# A nanobody and the surface of a ThiamineS protein

Our target is a ThiamineS protein from Actinomycetes, or possibly one domain of it.

Here is its sequence: MAVTVYIPGALRNEAEGAKSLDVEVDANATLGAVLDTVASRHPRLGRRVRDERGQVRRYVNVFIGDDECRTLSGVDTKVPDGTEVRILPSVAGG

And here is the nanobody we start from: QVQLQESGGGLVQPGGSLRLSCAASGSIDDVDAMGWYRQAPGKQREPVAISLIGGITEYAEPVKGRFTISRDNAQNKVYLQMNSLKPEDTAVYYCWLEDRETLDESWGQGTQVTVSS

In silico complex, binder last:
Amino acid sequence: MAVTVYIPGALRNEAEGAKSLDVEVDANATLGAVLDTVASRHPRLGRRVRDERGQVRRYVNVFIGDDECRTLSGVDTKVPDGTEVRILPSVAGG
Amino acid sequence: QVQLQESGGGLVQPGGSLRLSCAASGSIDDVDAMGWYRQAPGKQREPVAISLIGGITEYAEPVKGRFTISRDNAQNKVYLQMNSLKPEDTAVYYCWLEDRETLDESWGQGTQVTVSS
């Protein structure tokens, strides 16, 4: 199944200019699995999104549809087929 | 590209208030992230307040409880209400947004806020 991951303008250099990525994952994949595929294709983007423990860094927000992932199950949240994942900035790092 | 124009800056005494306004040249209905950054002399530009998907708002720690971001999609405007201003809030304040569909960033020209006795 495919998930579209949208890249904010501030991070596009880490994704070689891509505005979005179509990510192929297994059925019942978690956000963590989606982000693993992103990191395998764009390692610099992956490091900007998640820390060494695999958790989303506090200076970004990752939305699954309209829900910020930390209000759900974080990286363990299941991502339905056709769901849009949006990486957006956060003020928490500043 | 959506163009942004800030207004409402100025000189104010400590403890005072200002309301910044940002007029967008087009619809902000399709904007997932928009808000305000600031740059003080000799410092890097930093985020101040951001409005996100689902009505979520975030504030930098130094401004929590004092600043309030709001948006008026019908008028294509974003506001920053700044209360209990301190000298350390002195900066150029920039309106910013990222379009959902184009994924492009837009920045205003900036408006100066000076907090001085």

The site is built largely from strands, which supply the target's Tyr6, Asn61, Phe63, Glu84, Arg86, Leu88 and Pro89. Around them lie Arg12, in a helix, and loop residues such as Lys19, Glu68 and Val91. Numbering is sequential along each chain, with no antibody scheme.

Every structure and binding outcome here is computed; none is measured. Each candidate makes substitutions in the running best and is compared with it.

## Across the binding loops

We begin with p.Leu52Arg, p.Ile56Gln, p.Trp96Tyr and p.Thr102Ser, and the predicted effect on affinity is detrimental. In the starting design, Leu52 and Ile56 of CDR2 lie against the target's Phe63. In CDR3, Trp96 rests on the target's Pro89 and Thr102 makes a backbone hydrogen bond to its Lys19. The candidate has no reliable pose. Polar side chains may suit Phe63 poorly, but we cannot single out a cause.

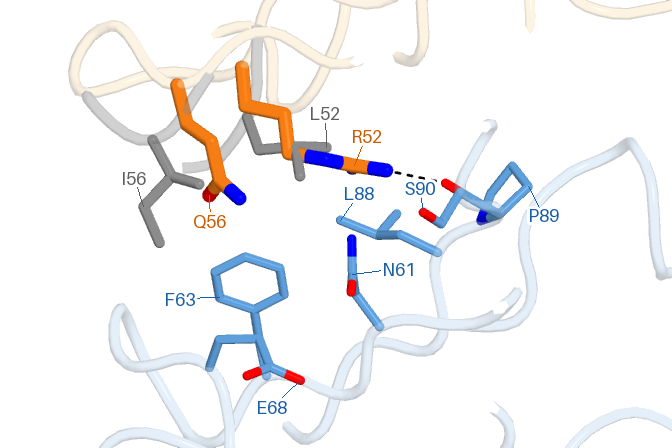
Substitutions p.Leu52Arg and p.Ile56Gln near Phe63 and Leu88, with old side chains gray, new ones orange and target residues blue. The close-ups each come from a single predicted structure, whose polar contacts are dashed; a bond that most other predictions lack is treated as absent in the text.

Next, p.Leu52Ala, p.Thr102Asp, p.Leu103Phe and p.Glu105Ile are evaluated together, and the computed call is unfavorable. Alanine shortens a side chain that covers the target's Phe63 and Leu88. In CDR3, Leu103 lies against the target's Tyr6 and Lys19, while Glu105 only grazes its Ala10. What the replacements touch is unknown, since the model cannot place this candidate with confidence.

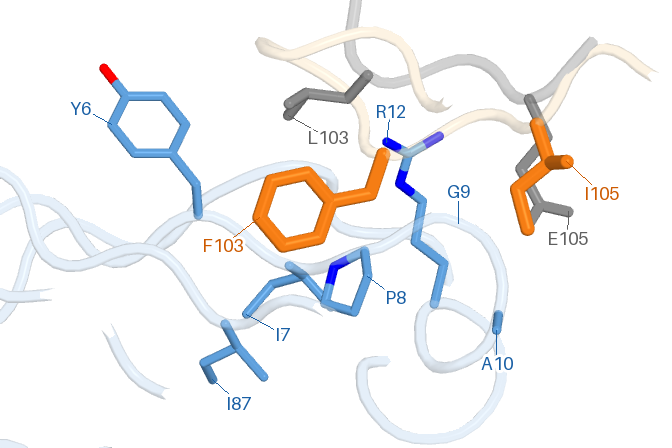
Substitutions p.Leu103Phe and p.Glu105Ile, overlaid on the earlier pose near the target's Tyr6, Ala10 and Arg12.

The change combining p.Asp32Ile and p.Leu103Glu is predicted to be neutral for binding. In CDR1, isoleucine gives up the aspartate's salt bridge to the target's Arg86, keeps Leu88 and reaches Tyr6. Glu103 retains the leucine's contacts but sits near the target's Glu84, a like charge. Gains and losses may cancel, and we keep the starting design.

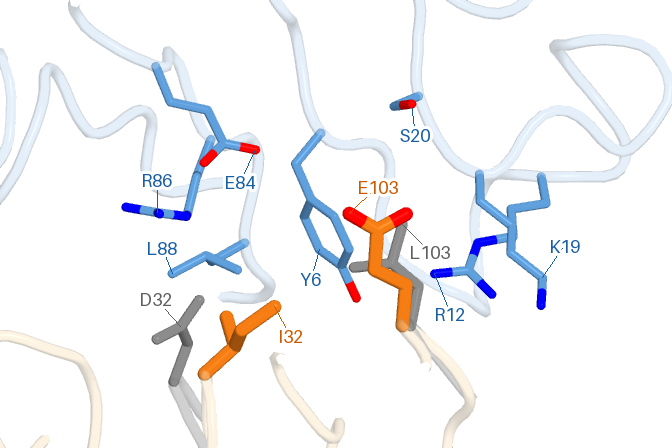
Substitutions p.Leu103Glu and p.Asp32Ile, with the target's Tyr6, Lys19, Glu84, Arg86 and Leu88.

What happens with p.Arg100Trp alone? Predicted binding goes down. The binder's Arg100, in CDR3, lies against the target's Arg86, so removing a positive charge looks attractive. Yet the tryptophan version finds no convincing pose, and the starting contacts do not explain why.

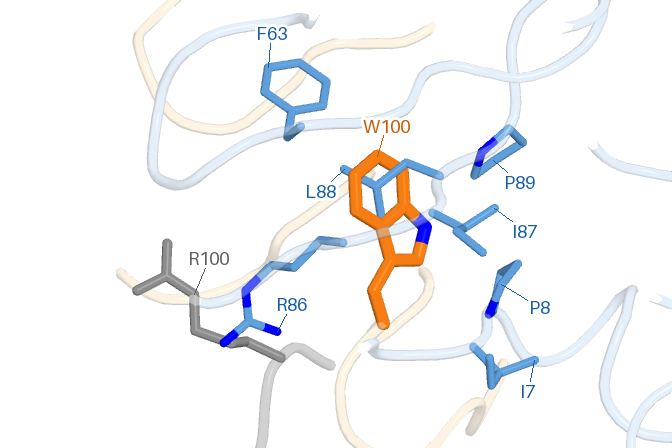
Substitution p.Arg100Trp, overlaid on the earlier pose near the target's Pro8, Arg86 and Leu88.

The candidate with p.Asp32Tyr and p.Tyr59Ile should bind the target less tightly than the running best. Tyrosine cannot make Asp32's salt bridge to the target's Arg86, but neither could isoleucine, so the ring's bulk is another suspect. Tyr59, in CDR2, only brushes the target's Val91. With the new pose uncertain, either substitution could be responsible.

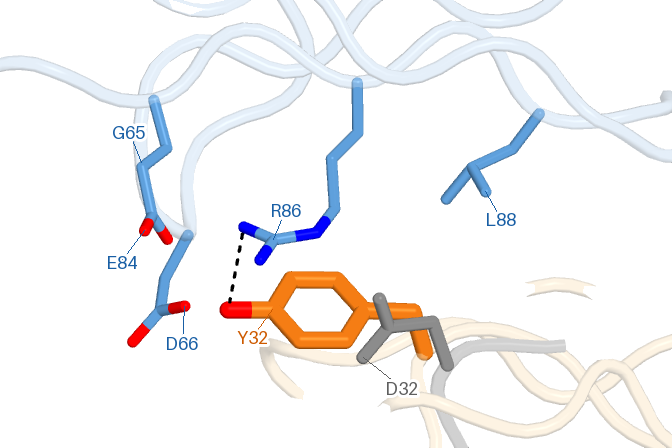
Substitution p.Asp32Tyr beside the target's Glu84, Arg86 and Leu88.

## CDR2 and the patch around Phe63

As for p.Ile53Leu, p.Tyr59Leu, p.Glu98Thr and p.Glu105Leu, the binder ends up binding worse in the prediction, with no dependable pose. Ile53 normally touches the target's Phe63, Asp66 and Leu88, while positions 59 and 105 are peripheral. Glu98, in CDR3, lies on the target's Pro8 and hydrogen-bonds to the Gly9 backbone, which a shorter, uncharged threonine may struggle to do.

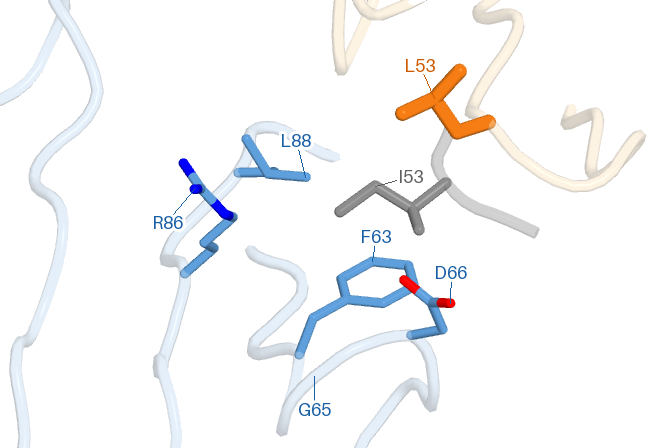
Substitution p.Ile53Leu, overlaid on the earlier pose near the target's Phe63, Asp66 and Leu88.

For p.Ile53Phe with p.Arg100Asp, the expected effect on affinity is detrimental. On paper, a ring could stack on the target's Phe63 and an aspartate could pair with its Arg86. No trustworthy pose emerges to support either idea, and once again Arg100 is among the residues removed.

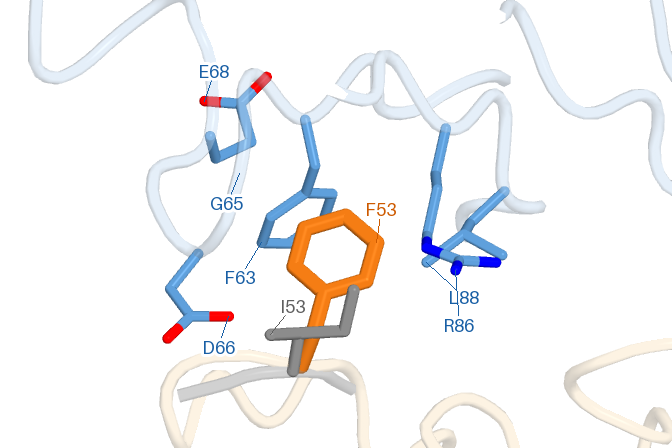
Substitution p.Ile53Phe, overlaid on the earlier pose near the target's Phe63, Asp66 and Arg86.

When p.Ile53Leu is evaluated alone, the computed call is neutral. Leucine keeps the target's Phe63 and Leu88 but lets go of Asp66; elsewhere, the binder's Asp104 loses its salt bridge to the target's Arg12. The earlier setback involving this substitution therefore probably depends on its companions. The running best stands.

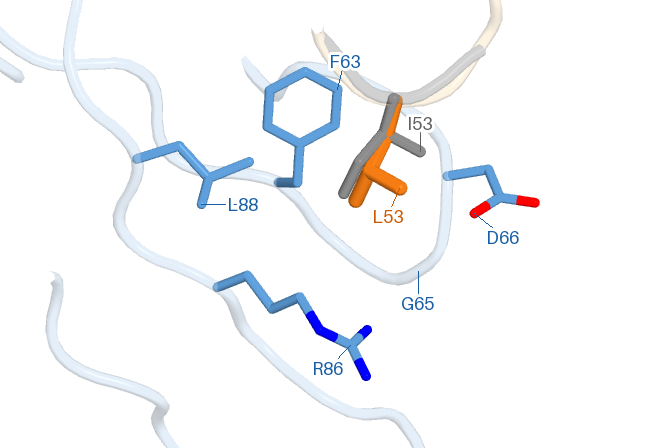
Substitution p.Ile53Leu among the target's Phe63, Asp66 and Leu88.

The p.Ile56Tyr change is predicted to help binding. Isoleucine touches only the target's Phe63, whereas tyrosine reaches Glu68 too, and the binder's Leu52 now meets the target's Asn61. A longer ring with a polar tip plausibly suits this border between aromatic and charged surface. This becomes the running best.

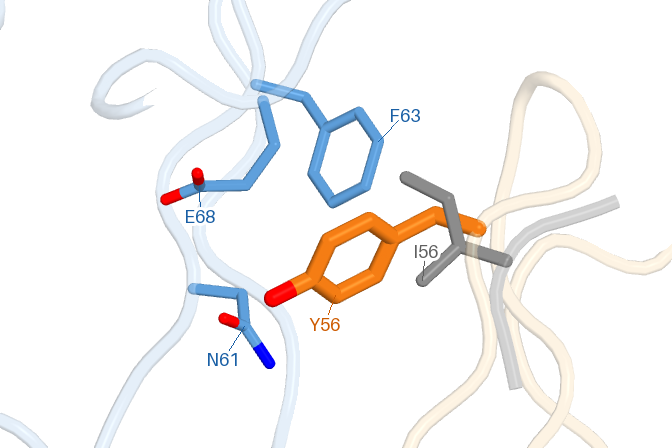
Substitution p.Ile56Tyr, with the target's Asn61, Phe63 and Glu68.

With p.Leu52Val, predicted binding goes down sharply, and the model no longer settles on a pose. Leucine spans the target's Asn61, Phe63 and Leu88. Valine is also hydrophobic, but it is shorter and branches near the backbone, so reach and shape seem to matter here.

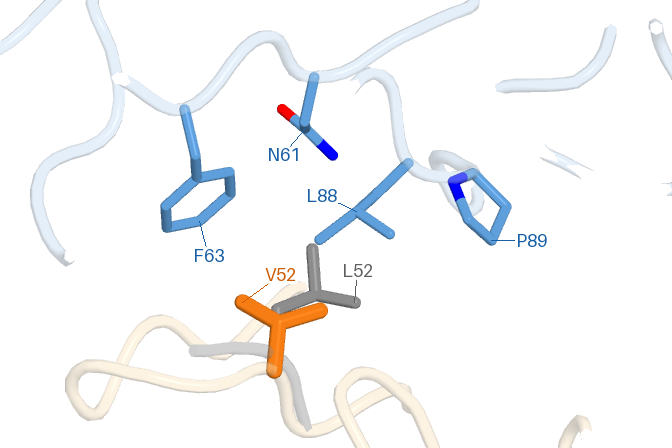
Substitution p.Leu52Val, overlaid on the earlier pose near the target's Asn61, Phe63 and Leu88.

## The Arg12 edge and the central strands

The candidate carrying p.Leu103Glu and p.Asp104Tyr should bind more tightly than the running best. In that design, Leu103 leans on the target's Arg12 and Lys19, and Asp104 has no consistent partner. Now Glu103 forms a salt bridge with Arg12 while Tyr104 lies against it. An acid and a ring are both natural partners for arginine, though we cannot divide the credit. Both carry forward.

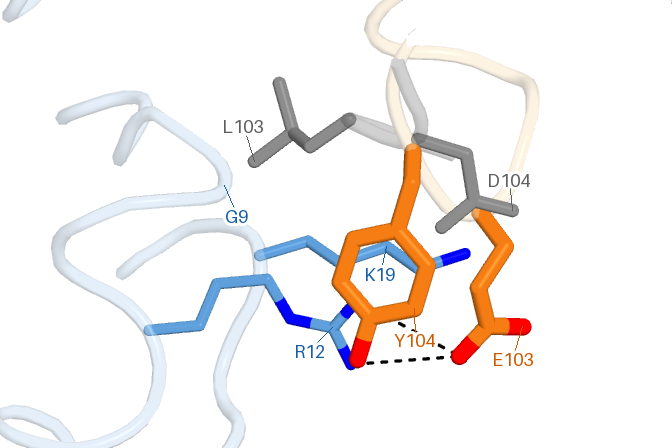
Substitutions p.Leu103Glu and p.Asp104Tyr near the target's Arg12 and Lys19, with the old binder overlaid on the new pose.

As for p.Asp32Asn, p.Leu52Ser, p.Glu58Gln and p.Tyr104Glu, the binder is predicted to bind far worse, and its placement is unresolved. These substitutions remove the charge paired with the target's Arg86, the leucine on Phe63 and Leu88, and the ring on Arg12. They also neutralize Glu58 in CDR2, which hydrogen-bonds to the target's Asn61, Ser90 and Val91 backbone. Given the valine result, the small serine is a reasonable suspect.

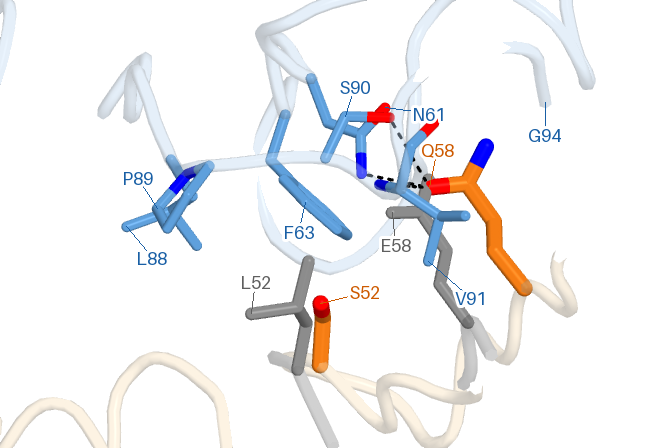
Substitutions p.Glu58Gln and p.Leu52Ser near the target's Asn61, Phe63, Leu88 and Val91.

From p.Glu98Asp with p.Thr102Ser, no effect on affinity is expected. Asp98 keeps the target's Pro8 and Gly9, adding a hydrogen bond to Tyr6 and a salt bridge to Arg12. Ser102 gains a backbone hydrogen bond to that arginine, and the binder's Arg100 pairs with the target's Glu84. The added contacts do not account for the flat result, and the running best stays.

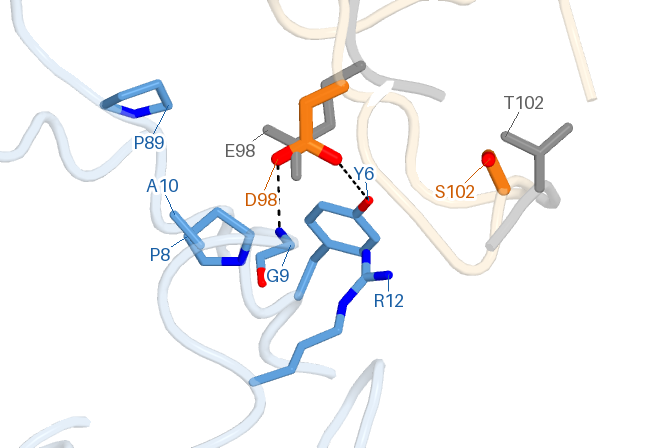
Substitutions p.Glu98Asp and p.Thr102Ser, with the target's Tyr6, Pro8, Gly9 and Arg12.

We now evaluate p.Leu52Tyr, p.Ile53Lys, p.Glu58Gln and p.Glu98Asp, and the computed call is strongly favorable. Tyr52 still covers the target's Phe63 and Leu88, and adds hydrogen bonds to Asn61 and the Pro89 backbone. Lys53 largely withdraws from the surface. Gln58 loses the target's Ser90 but holds Asn61 and Val91, while Asp98 again engages Tyr6 and Arg100 pairs with Glu84. Tyrosine's mix of packing and hydrogen bonding is an appealing explanation, but it is never tested alone. The whole set enters the running best.

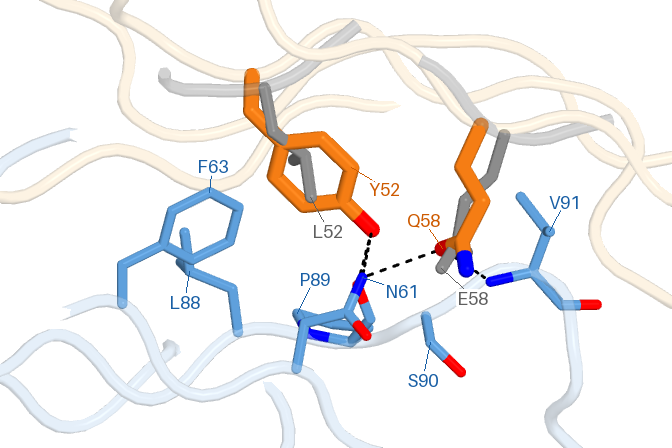
Substitutions p.Leu52Tyr and p.Glu58Gln, with the target's Asn61, Phe63, Leu88, Pro89 and Val91.

## Around Tyr6 and the neighboring strands

The change combining p.Arg100Lys and p.Thr102Ser is predicted to hurt binding. Lysine keeps the arginine's contact with the target's Tyr6 and its salt bridge to Glu84, and even avoids Arg86. Position 102 keeps its backbone hydrogen bond to the target's Arg12. These contacts offer no clear reason for the loss.

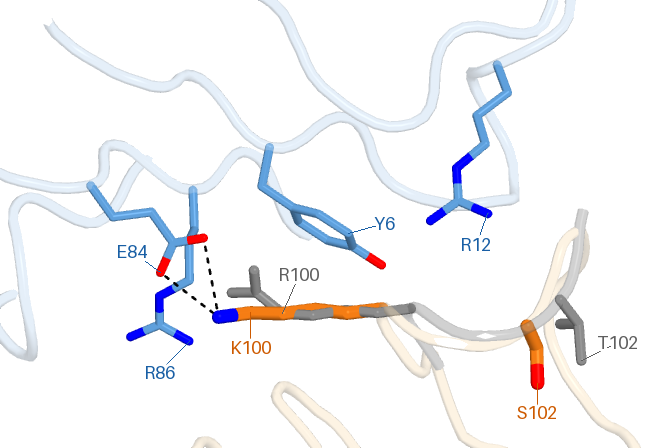
Substitutions p.Arg100Lys and p.Thr102Ser near the target's Tyr6, Arg12, Glu84 and Arg86.

With p.Arg100Lys alone, modelled binding drops a long way. This time lysine stays on the target's Tyr6 but misses Glu84 and remains near the positive Arg86. Both lysine candidates fall short, so charge alone seems insufficient. Arginine's broad, flat tip may be better at lying against a ring while reaching an acid.

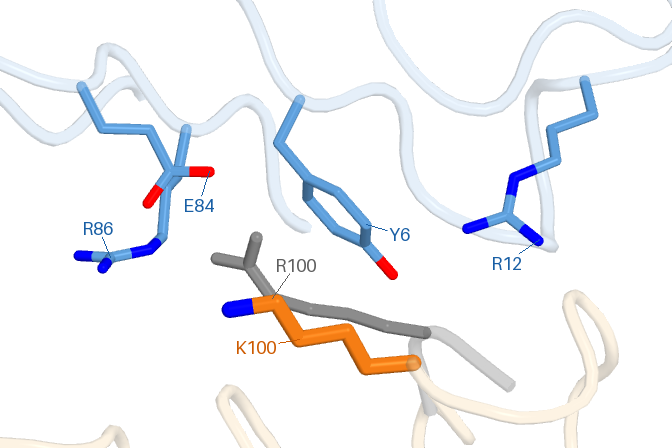
Substitution p.Arg100Lys among the target's Tyr6, Glu84 and Arg86.

The candidate with p.Asp32Thr and p.Thr102Ser should bind more tightly than the running best. Thr32 trades the salt bridge to the target's Arg86 for contact with Tyr6, while keeping Leu88, much as isoleucine did. Ser102 preserves the backbone bond to the target's Arg12. A compact, branched side chain may suit position 32, but the serine could contribute too. We carry both forward.

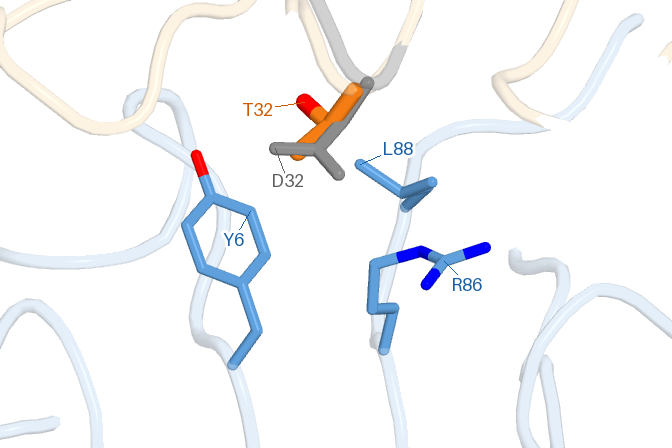
Substitution p.Asp32Thr, with the target's Tyr6, Arg86 and Leu88.

As for p.Tyr52Trp, p.Tyr56Asn, p.Tyr59Thr and p.Asp98Phe, the binder ends up far worse in predicted binding, without a credible pose. Tryptophan lacks the hydroxyl Tyr52 offers near the target's Asn61 and Pro89, and asparagine removes a ring from Phe63 and Glu68. Phenylalanine cannot reproduce Asp98's side-chain hydrogen bonding near the target's Tyr6 and Gly9. Any of these may matter, and even the peripheral position 59 cannot be excluded.

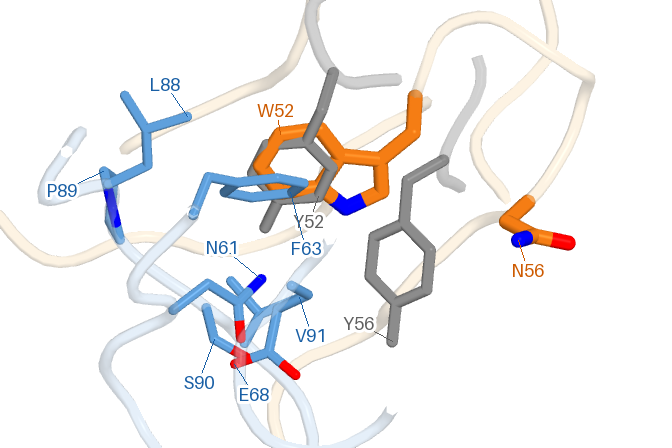
Substitutions p.Tyr52Trp and p.Tyr56Asn near the target's Asn61, Phe63, Glu68 and Pro89.

## The whole interface

The best design overall carries p.Asp32Thr, p.Leu52Tyr, p.Ile53Lys, p.Ile56Tyr, p.Glu58Gln, p.Glu98Asp, p.Thr102Ser, p.Leu103Glu and p.Asp104Tyr. It is predicted to bind far better than the start, with a confidently modelled interface.

Its sequence is: QVQLQESGGGLVQPGGSLRLSCAASGSIDDVTAMGWYRQAPGKQREPVAISYKGGYTQYAEPVKGRFTISRDNAQNKVYLQMNSLKPEDTAVYYCWLDDRESEYESWGQGTQVTVSS

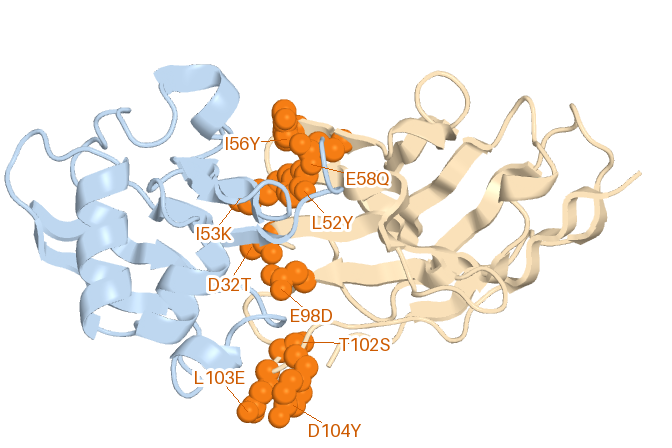
The final complex, with the target pale blue, the binder pale orange and side chains that differ from the start as orange spheres.

So what does this target want? Around its Phe63 and Leu88, the predictions favor side chains with reach and a polar tip: tyrosine at binder position 56 and, as part of a group, tyrosine at 52. The binder's Gln58 hydrogen-bonds alongside them. Its unchanged Pro47 and Ile50 cover the target's Val91, and Trp96 covers Pro89.

Around the target's Tyr6, they favor a compact threonine at 32, an acid at 98 facing the Gly9 backbone, and arginine at 100 reaching Glu84. Glu103 and Tyr104 are favored as a pair, although in the final model the target's Arg12 is held by backbone hydrogen bonds from binder positions 102 and 103, so those side-chain roles are less certain.

The clearest things to avoid, on these predictions, are shortening position 52 and replacing Arg100, even with lysine and even though it sits beside a like charge.